Mutating a nanobody against an Actinospica RelE/ParE family toxin

The target was a type II toxin-antitoxin system RelE/ParE family toxin from Actinospica.

Target sequence: MPRHKDKETDEEQRRTYWIDWKPAAIDAATLLYREDKLGAQLVLTAVYELGDNPRPGNSANLGRGGLRRLLLGYYRVLYKVSEKNATVTVIMVAKAPHPQ

Starting nanobody, numbered sequentially along the chain: QVQLVESGGGLVQPGGRLRLSCAASGFTLFIYLRQWYRQSPGTERELVAAIRVFGGRTDYGDSVKGRFTISRDNAKTTVYLEMNSLKPEDTATYYCSARDPRGTYWGRGTQVTVSS

The two are predicted to dock like this:
Amino acid sequence: MPRHKDKETDEEQRRTYWIDWKPAAIDAATLLYREDKLGAQLVLTAVYELGDNPRPGNSANLGRGGLRRLLLGYYRVLYKVSEKNATVTVIMVAKAPHPQ
Amino acid sequence: QVQLVESGGGLVQPGGRLRLSCAASGFTLFIYLRQWYRQSPGTERELVAAIRVFGGRTDYGDSVKGRFTISRDNAKTTVYLEMNSLKPEDTATYYCSARDPRGTYWGRGTQVTVSS
């Protein structure tokens, strides 16, 4: 169930999305942090910016159901946007072999 | 596990100023929101100020807007509350909090007393 924590701090009329994490994505980001601290911080920054803009220019639609991929150099973030729940759900975080 | 430690509270005269600090330690990677709350005896905790870790957007309770400023030290995991033009009604225990996907963490609080 989405939580509306950011509504307490957002007085603008733009839609704000909750950021939720699948357990596997938390584990992947945690592992990334231990191996690549700066990369993990970059990824987390970009992920939380999705709360204000869930479809940035460096993100591609992967098909039906709101599935998208955020591209950050070597890093990829697989996530889903639910307009019904105003929620971005982070599904997977990975470091690709090739930069975008 | 995240630990939060507040400091900087004390006794001050009306019209005075104080700066509170909240240091976070432990695994802080996923923290996305830092907040200050306050509570007087017999009342509910009330939100004083909030700052988003990413983007830096701030928000304030109506009773402190224009007098208090929340800020964050990006080189450290410390959040500050600069309190100016203090009034007797600002007397309370001030708590910092941090939120990540797993939950909300609270400090033990620091007392601020505004008395002539």

All structures and binding outcomes described here were computed, and none was measured.

The first variant, F30Y in the binder's CDR1, was disfavored by the calculation. F30 had rested against target W21, I26, A29 and L44, whereas the tyrosine variant could not be placed reliably. An added hydroxyl may be hard to accommodate in such a nonpolar patch.

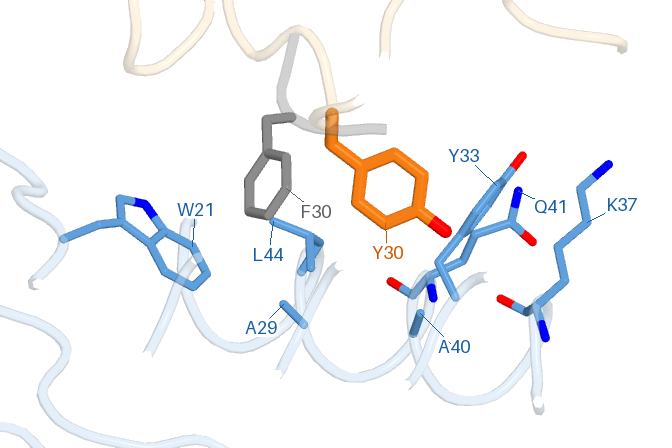
F30Y laid onto the earlier pose near target W21, A29 and L44, with the old side chain gray, the new one orange and target residues blue. Throughout, dashed lines are the polar contacts of just the one model drawn; a bond that most other predictions lack is treated as absent in the text.

R57Y, in CDR2, came out about level with the parent sequence. The pose moved, but neither arginine nor tyrosine made a lasting contact with the target, and R57 was retained.

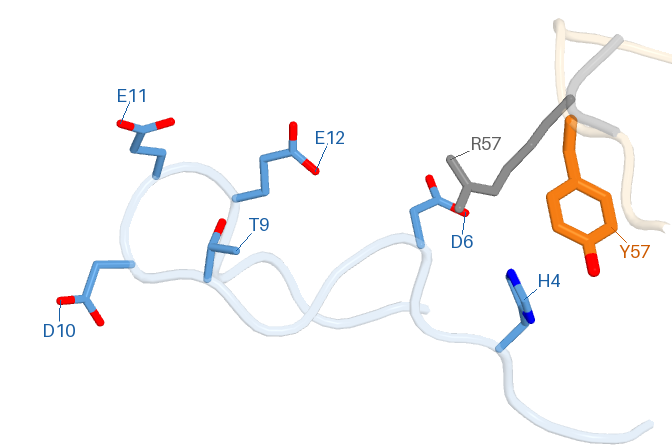
R57Y with target H4, D6, T9, D10, E11 and E12.

F30G left the prediction essentially unchanged and was not kept. Glycine only grazed target L44, and in the altered pose binder F27 and L29 lost target Y33, while binder F54 lost target Y48. The contacts did not explain why these losses were tolerated.

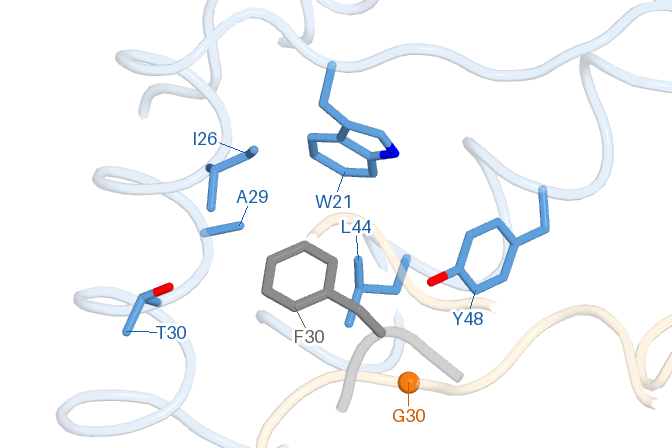
F30G with target W21, I26, A29 and L44.

For R52V in CDR2, the calculation showed no clear preference. The salt bridge to target D52 disappeared, valine found no steady partner, and the binder shifted. That charge pair apparently contributed little, although R52 stayed in the parent sequence.

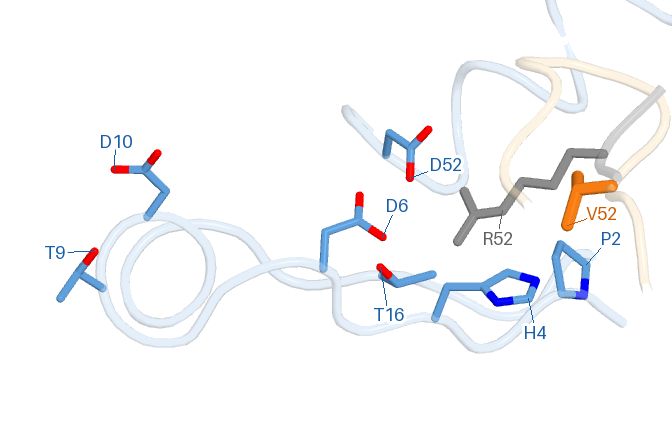
R52V with target D6, D10, T16 and D52.

F54W, also in CDR2, came out behind in the prediction. Phenylalanine had lain against the helical target residues L44, T45 and Y48, but tryptophan gave no dependable pose. Its fused rings may have been too bulky for that surface.

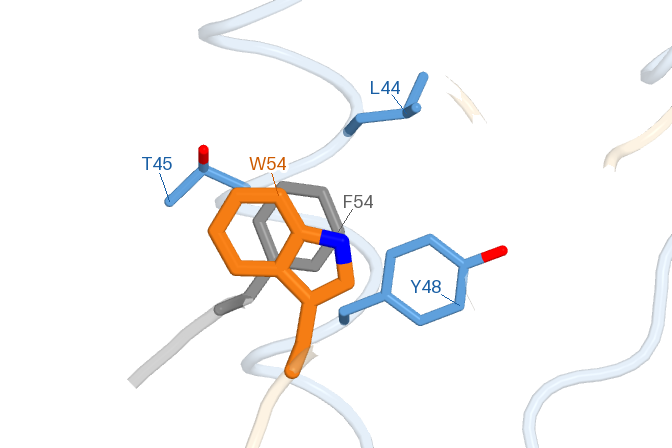
F54W with target L44, T45 and Y48.

F54Y was favored by the calculation and became the parent sequence. The pose adjusted, with tyrosine still covering target L44, T45 and Y48. It preserved the single aromatic ring, but no hydrogen bond appeared for its hydroxyl, so the source of the gain was unclear.

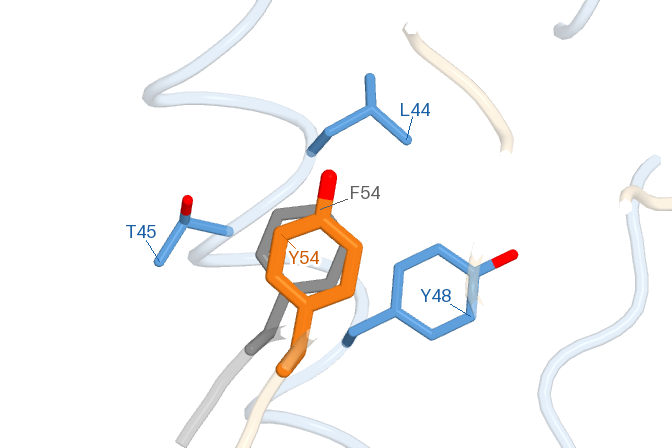
F54Y with target L44, T45 and Y48.

Y32L, in CDR1, fell behind the new parent sequence in the prediction. Both side chains touched target Y48. Branched, aliphatic leucine may have met that ring less well than tyrosine did, although no contact was lost.

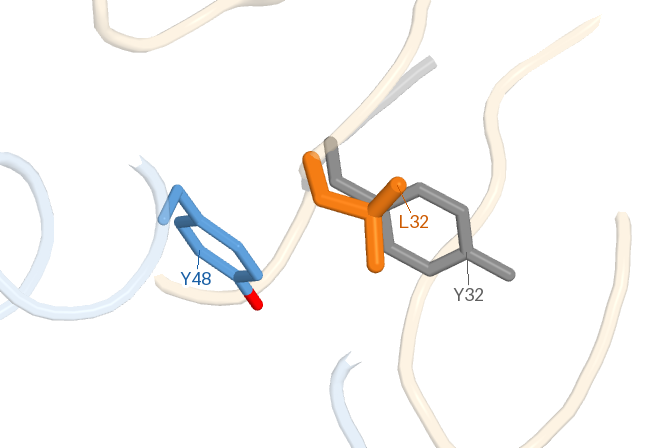
Y32L with target Y48.

The Y54K variant was strongly disfavored. Where tyrosine had sat against target L44, T45 and Y48, lysine left the binder without a trustworthy placement. A flexible, charged chain was probably a poor substitute for a flat ring on this largely nonpolar surface.

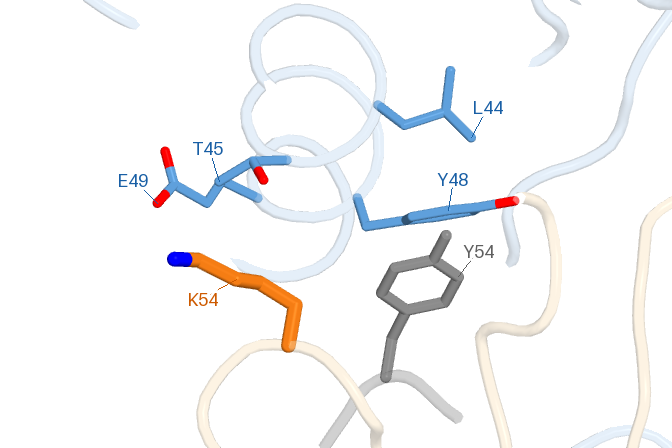
Y54K with target L44, T45, Y48 and E49.

With L29I in CDR1, the design came out behind in the prediction. Leucine had reached target Y33, A40, Q41 and L44, while isoleucine kept only Y33 and L44. The pose also moved, and binder F27 lost target T30. Since the two side chains are isomers, branching close to the backbone was a likelier cause than size.

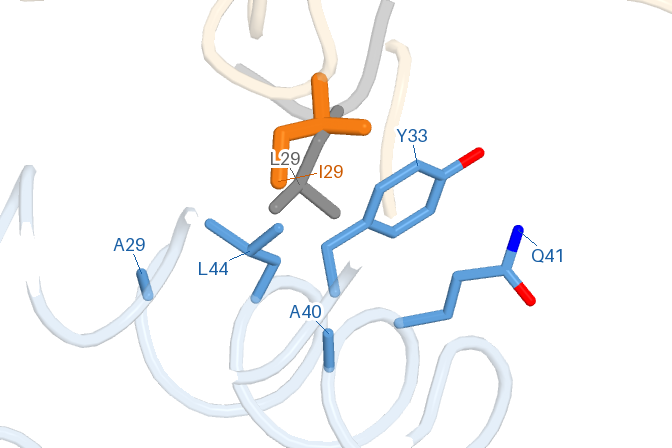
L29I with target Y33, A40, Q41 and L44.

Y32W was neither favored nor disfavored. Tryptophan maintained the contact with target Y48 and extended to target W18. The extra aromatic surface brought no computed advantage, so the mutation was not carried forward.

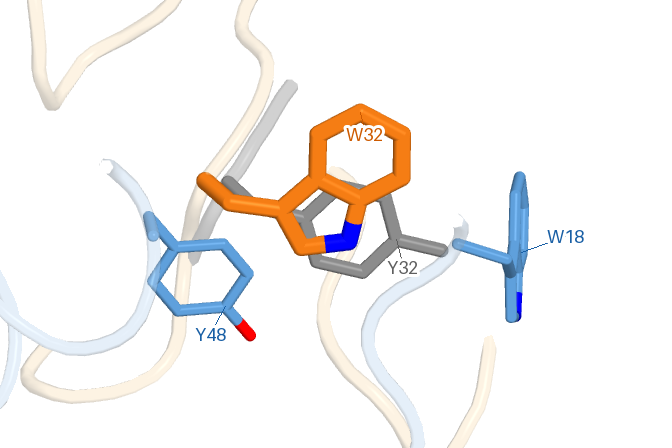
Y32W with target W18 and Y48.

L29R came out far behind in the prediction. The variant had no reliable pose in which to compare arginine with leucine's packing against target Y33, A40, Q41 and L44. Burying a long, charged side chain among those residues would plausibly be costly.

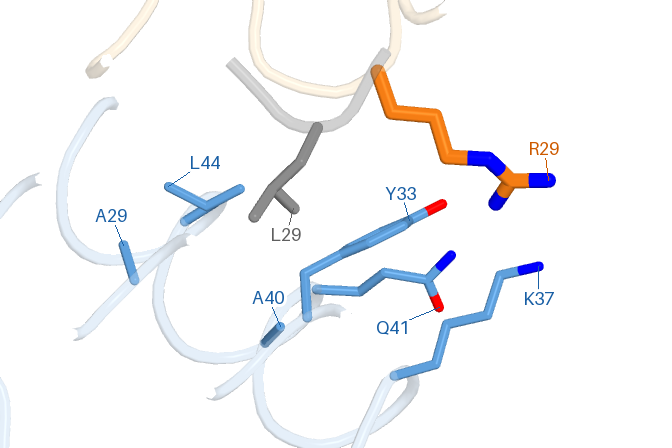
L29R with target Y33, K37, A40, Q41 and L44.

Y32N was strongly favored by the calculation and joined F54Y in the parent sequence. Asparagine still touched target Y48, and the new contacts arose elsewhere: the backbone of binder F30 formed a hydrogen bond to target Y48, and P101 in CDR3 reached target I26. A small polar residue may have let the loops settle more closely against the target.

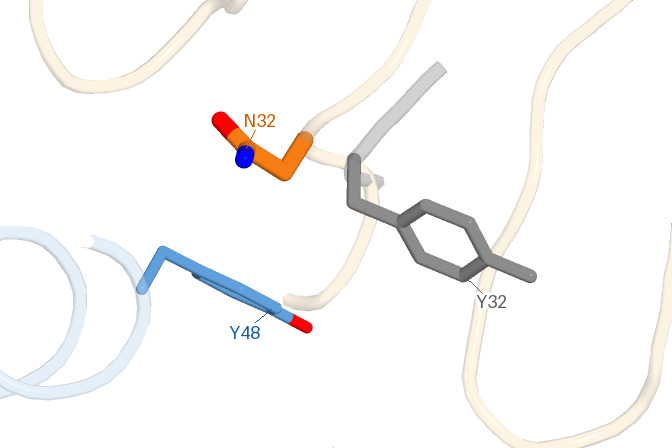
Y32N with target Y48.

G55T, in CDR2, came out ahead in the prediction and was carried forward. Glycine had made no lasting contact, whereas threonine leaned against target E49, which may account for the gain. The salt bridge between binder R52 and target D52 was lost, again suggesting that it was dispensable.

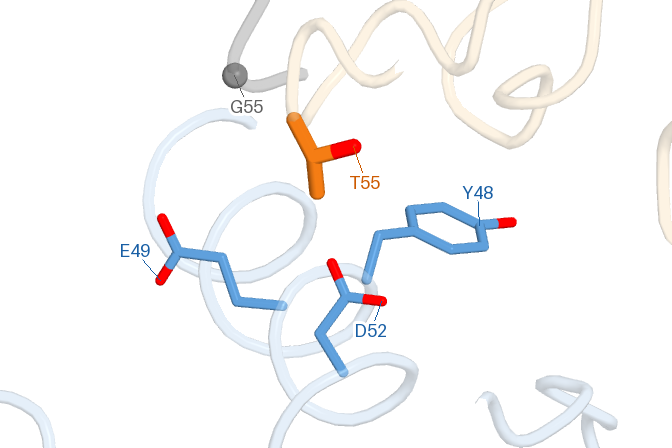
G55T with target Y48, E49 and D52.

For Y54S, the prediction fell far behind the updated parent sequence. Tyrosine's packing against target L44, T45 and Y48 gave way to glancing contact with Y48 and E49. Serine offers a hydroxyl without a ring, so the ring was probably the more important part.

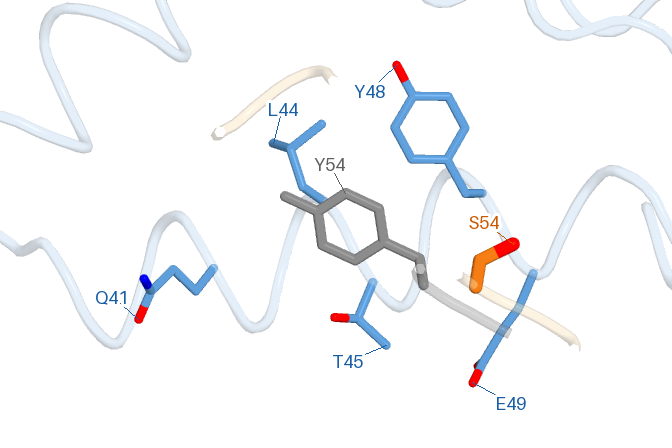
Y54S with target L44, T45, Y48 and E49.

Y54N was heavily disfavored by the calculation, and no convincing pose emerged. A short polar amide presumably could not cover target L44, T45 and Y48 as tyrosine had. The residue that helped at binder position 32 thus did not suit position 54, although both faced target Y48.

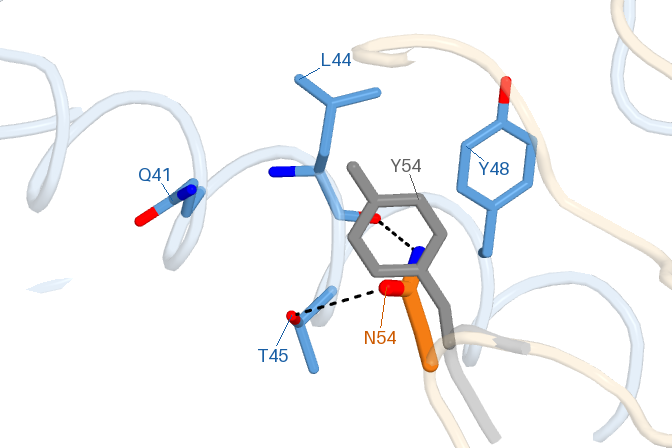
Y54N with target Q41, L44, T45 and Y48.

R102Y, in CDR3, made no appreciable difference to the prediction. Arginine had lacked a steady partner, and tyrosine reached target I26. As with Y32W, an added contact was not enough to improve the design, and the parent sequence stood.

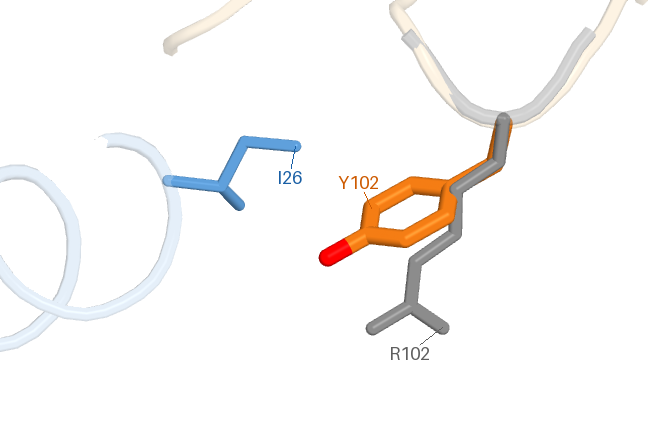
R102Y with target I26.

L29F finished roughly even with the parent sequence and was not adopted. Leucine by now touched only target Y33 and L44. Phenylalanine added target A29, A40 and Q41, and binder T55 gained target Y48. The site seemed to accept a larger hydrophobic side chain without rewarding it.

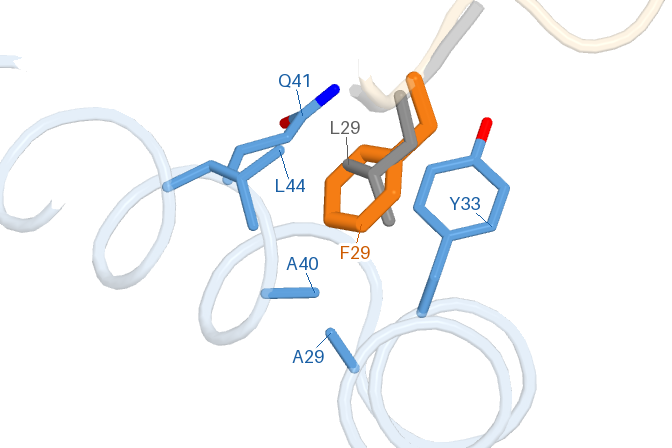
L29F with target A29, Y33, A40, Q41 and L44.

The N32L variant came out far behind in the prediction. Both residues lay against target Y48, so the contacts offered no explanation. Because leucine is close to asparagine in size and had also trailed tyrosine, asparagine's advantage probably involved its polarity or flat amide group as well as any reduction in bulk.

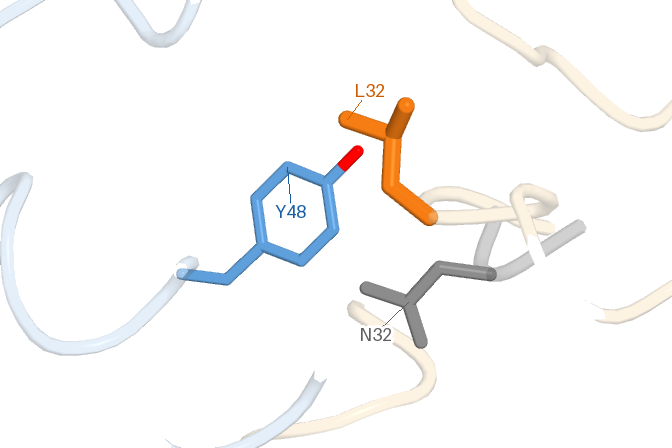
N32L with target Y48.

F30I was strongly disfavored by the calculation. Isoleucine kept target W21 and I26 and the backbone hydrogen bond to target Y48, but lost A29 and L44. As the pose shifted, binder L29 gained target A29, while binder F27 lost target Y33 and binder P101 lost target I26. Glycine had been tolerated in an earlier parent sequence, so an ill-fitting branched shape may have mattered more than the missing ring.

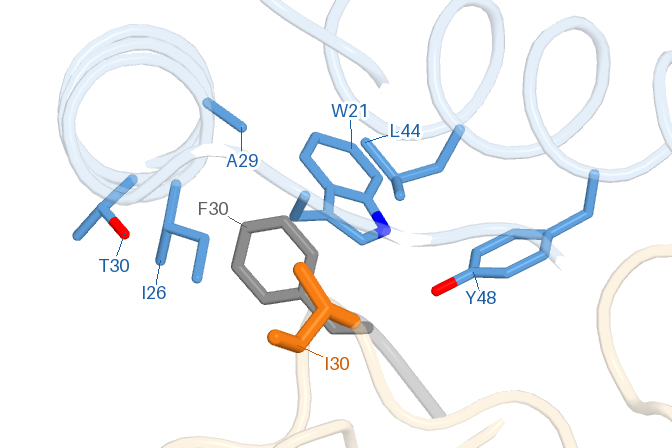
F30I with target W21, I26, A29, L44 and Y48.

The best design carried Y32N, F54Y and G55T. It came out far ahead of the starting nanobody in the prediction, with a confidently modelled interface.

Final sequence: QVQLVESGGGLVQPGGRLRLSCAASGFTLFINLRQWYRQSPGTERELVAAIRVYTGRTDYGDSVKGRFTISRDNAKTTVYLEMNSLKPEDTATYYCSARDPRGTYWGRGTQVTVSS

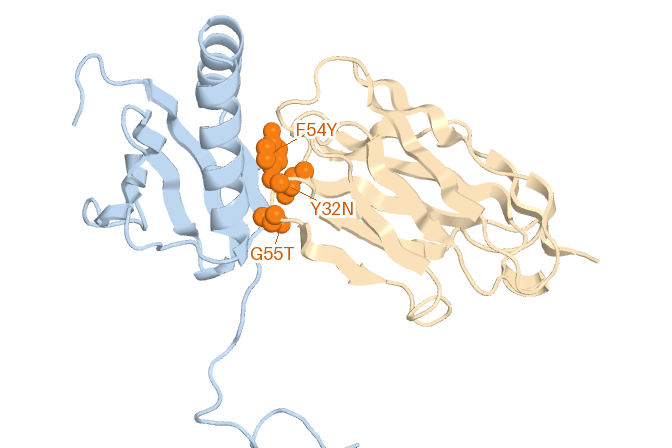
The final complex, with the target pale blue, the binder pale orange and the side chains from Y32N, F54Y and G55T as orange spheres.

Against this target, the predictions favored hydrophobic packing from the binder's loops onto a mostly helical surface. In CDR1, F27 covered target T30 and Y33, L29 met target Y33 and L44, and F30 lay against target W21, I26, A29 and L44 while its backbone hydrogen-bonded to target Y48. P101 in CDR3 shared target W21 and I26, and Y54 in CDR2 covered target L44, T45 and Y48. Binder R57, initially without a partner, ended with a hydrogen bond to target T16 and a salt bridge to target D52, although its value in that arrangement was not tested.

The clearest computed preferences in the binder were for a single aromatic ring at position 54, preferably tyrosine, and for the small polar asparagine at position 32 beside target Y48. Threonine was preferred to glycine at 55, leucine or phenylalanine suited 29, and nothing tried surpassed phenylalanine at 30. The predictions argued against lysine, serine, asparagine or tryptophan at 54, arginine or isoleucine at 29, tyrosine or isoleucine at 30, and leucine at 32. Overall, they favored matching shape and polarity at each position over simply adding contacts.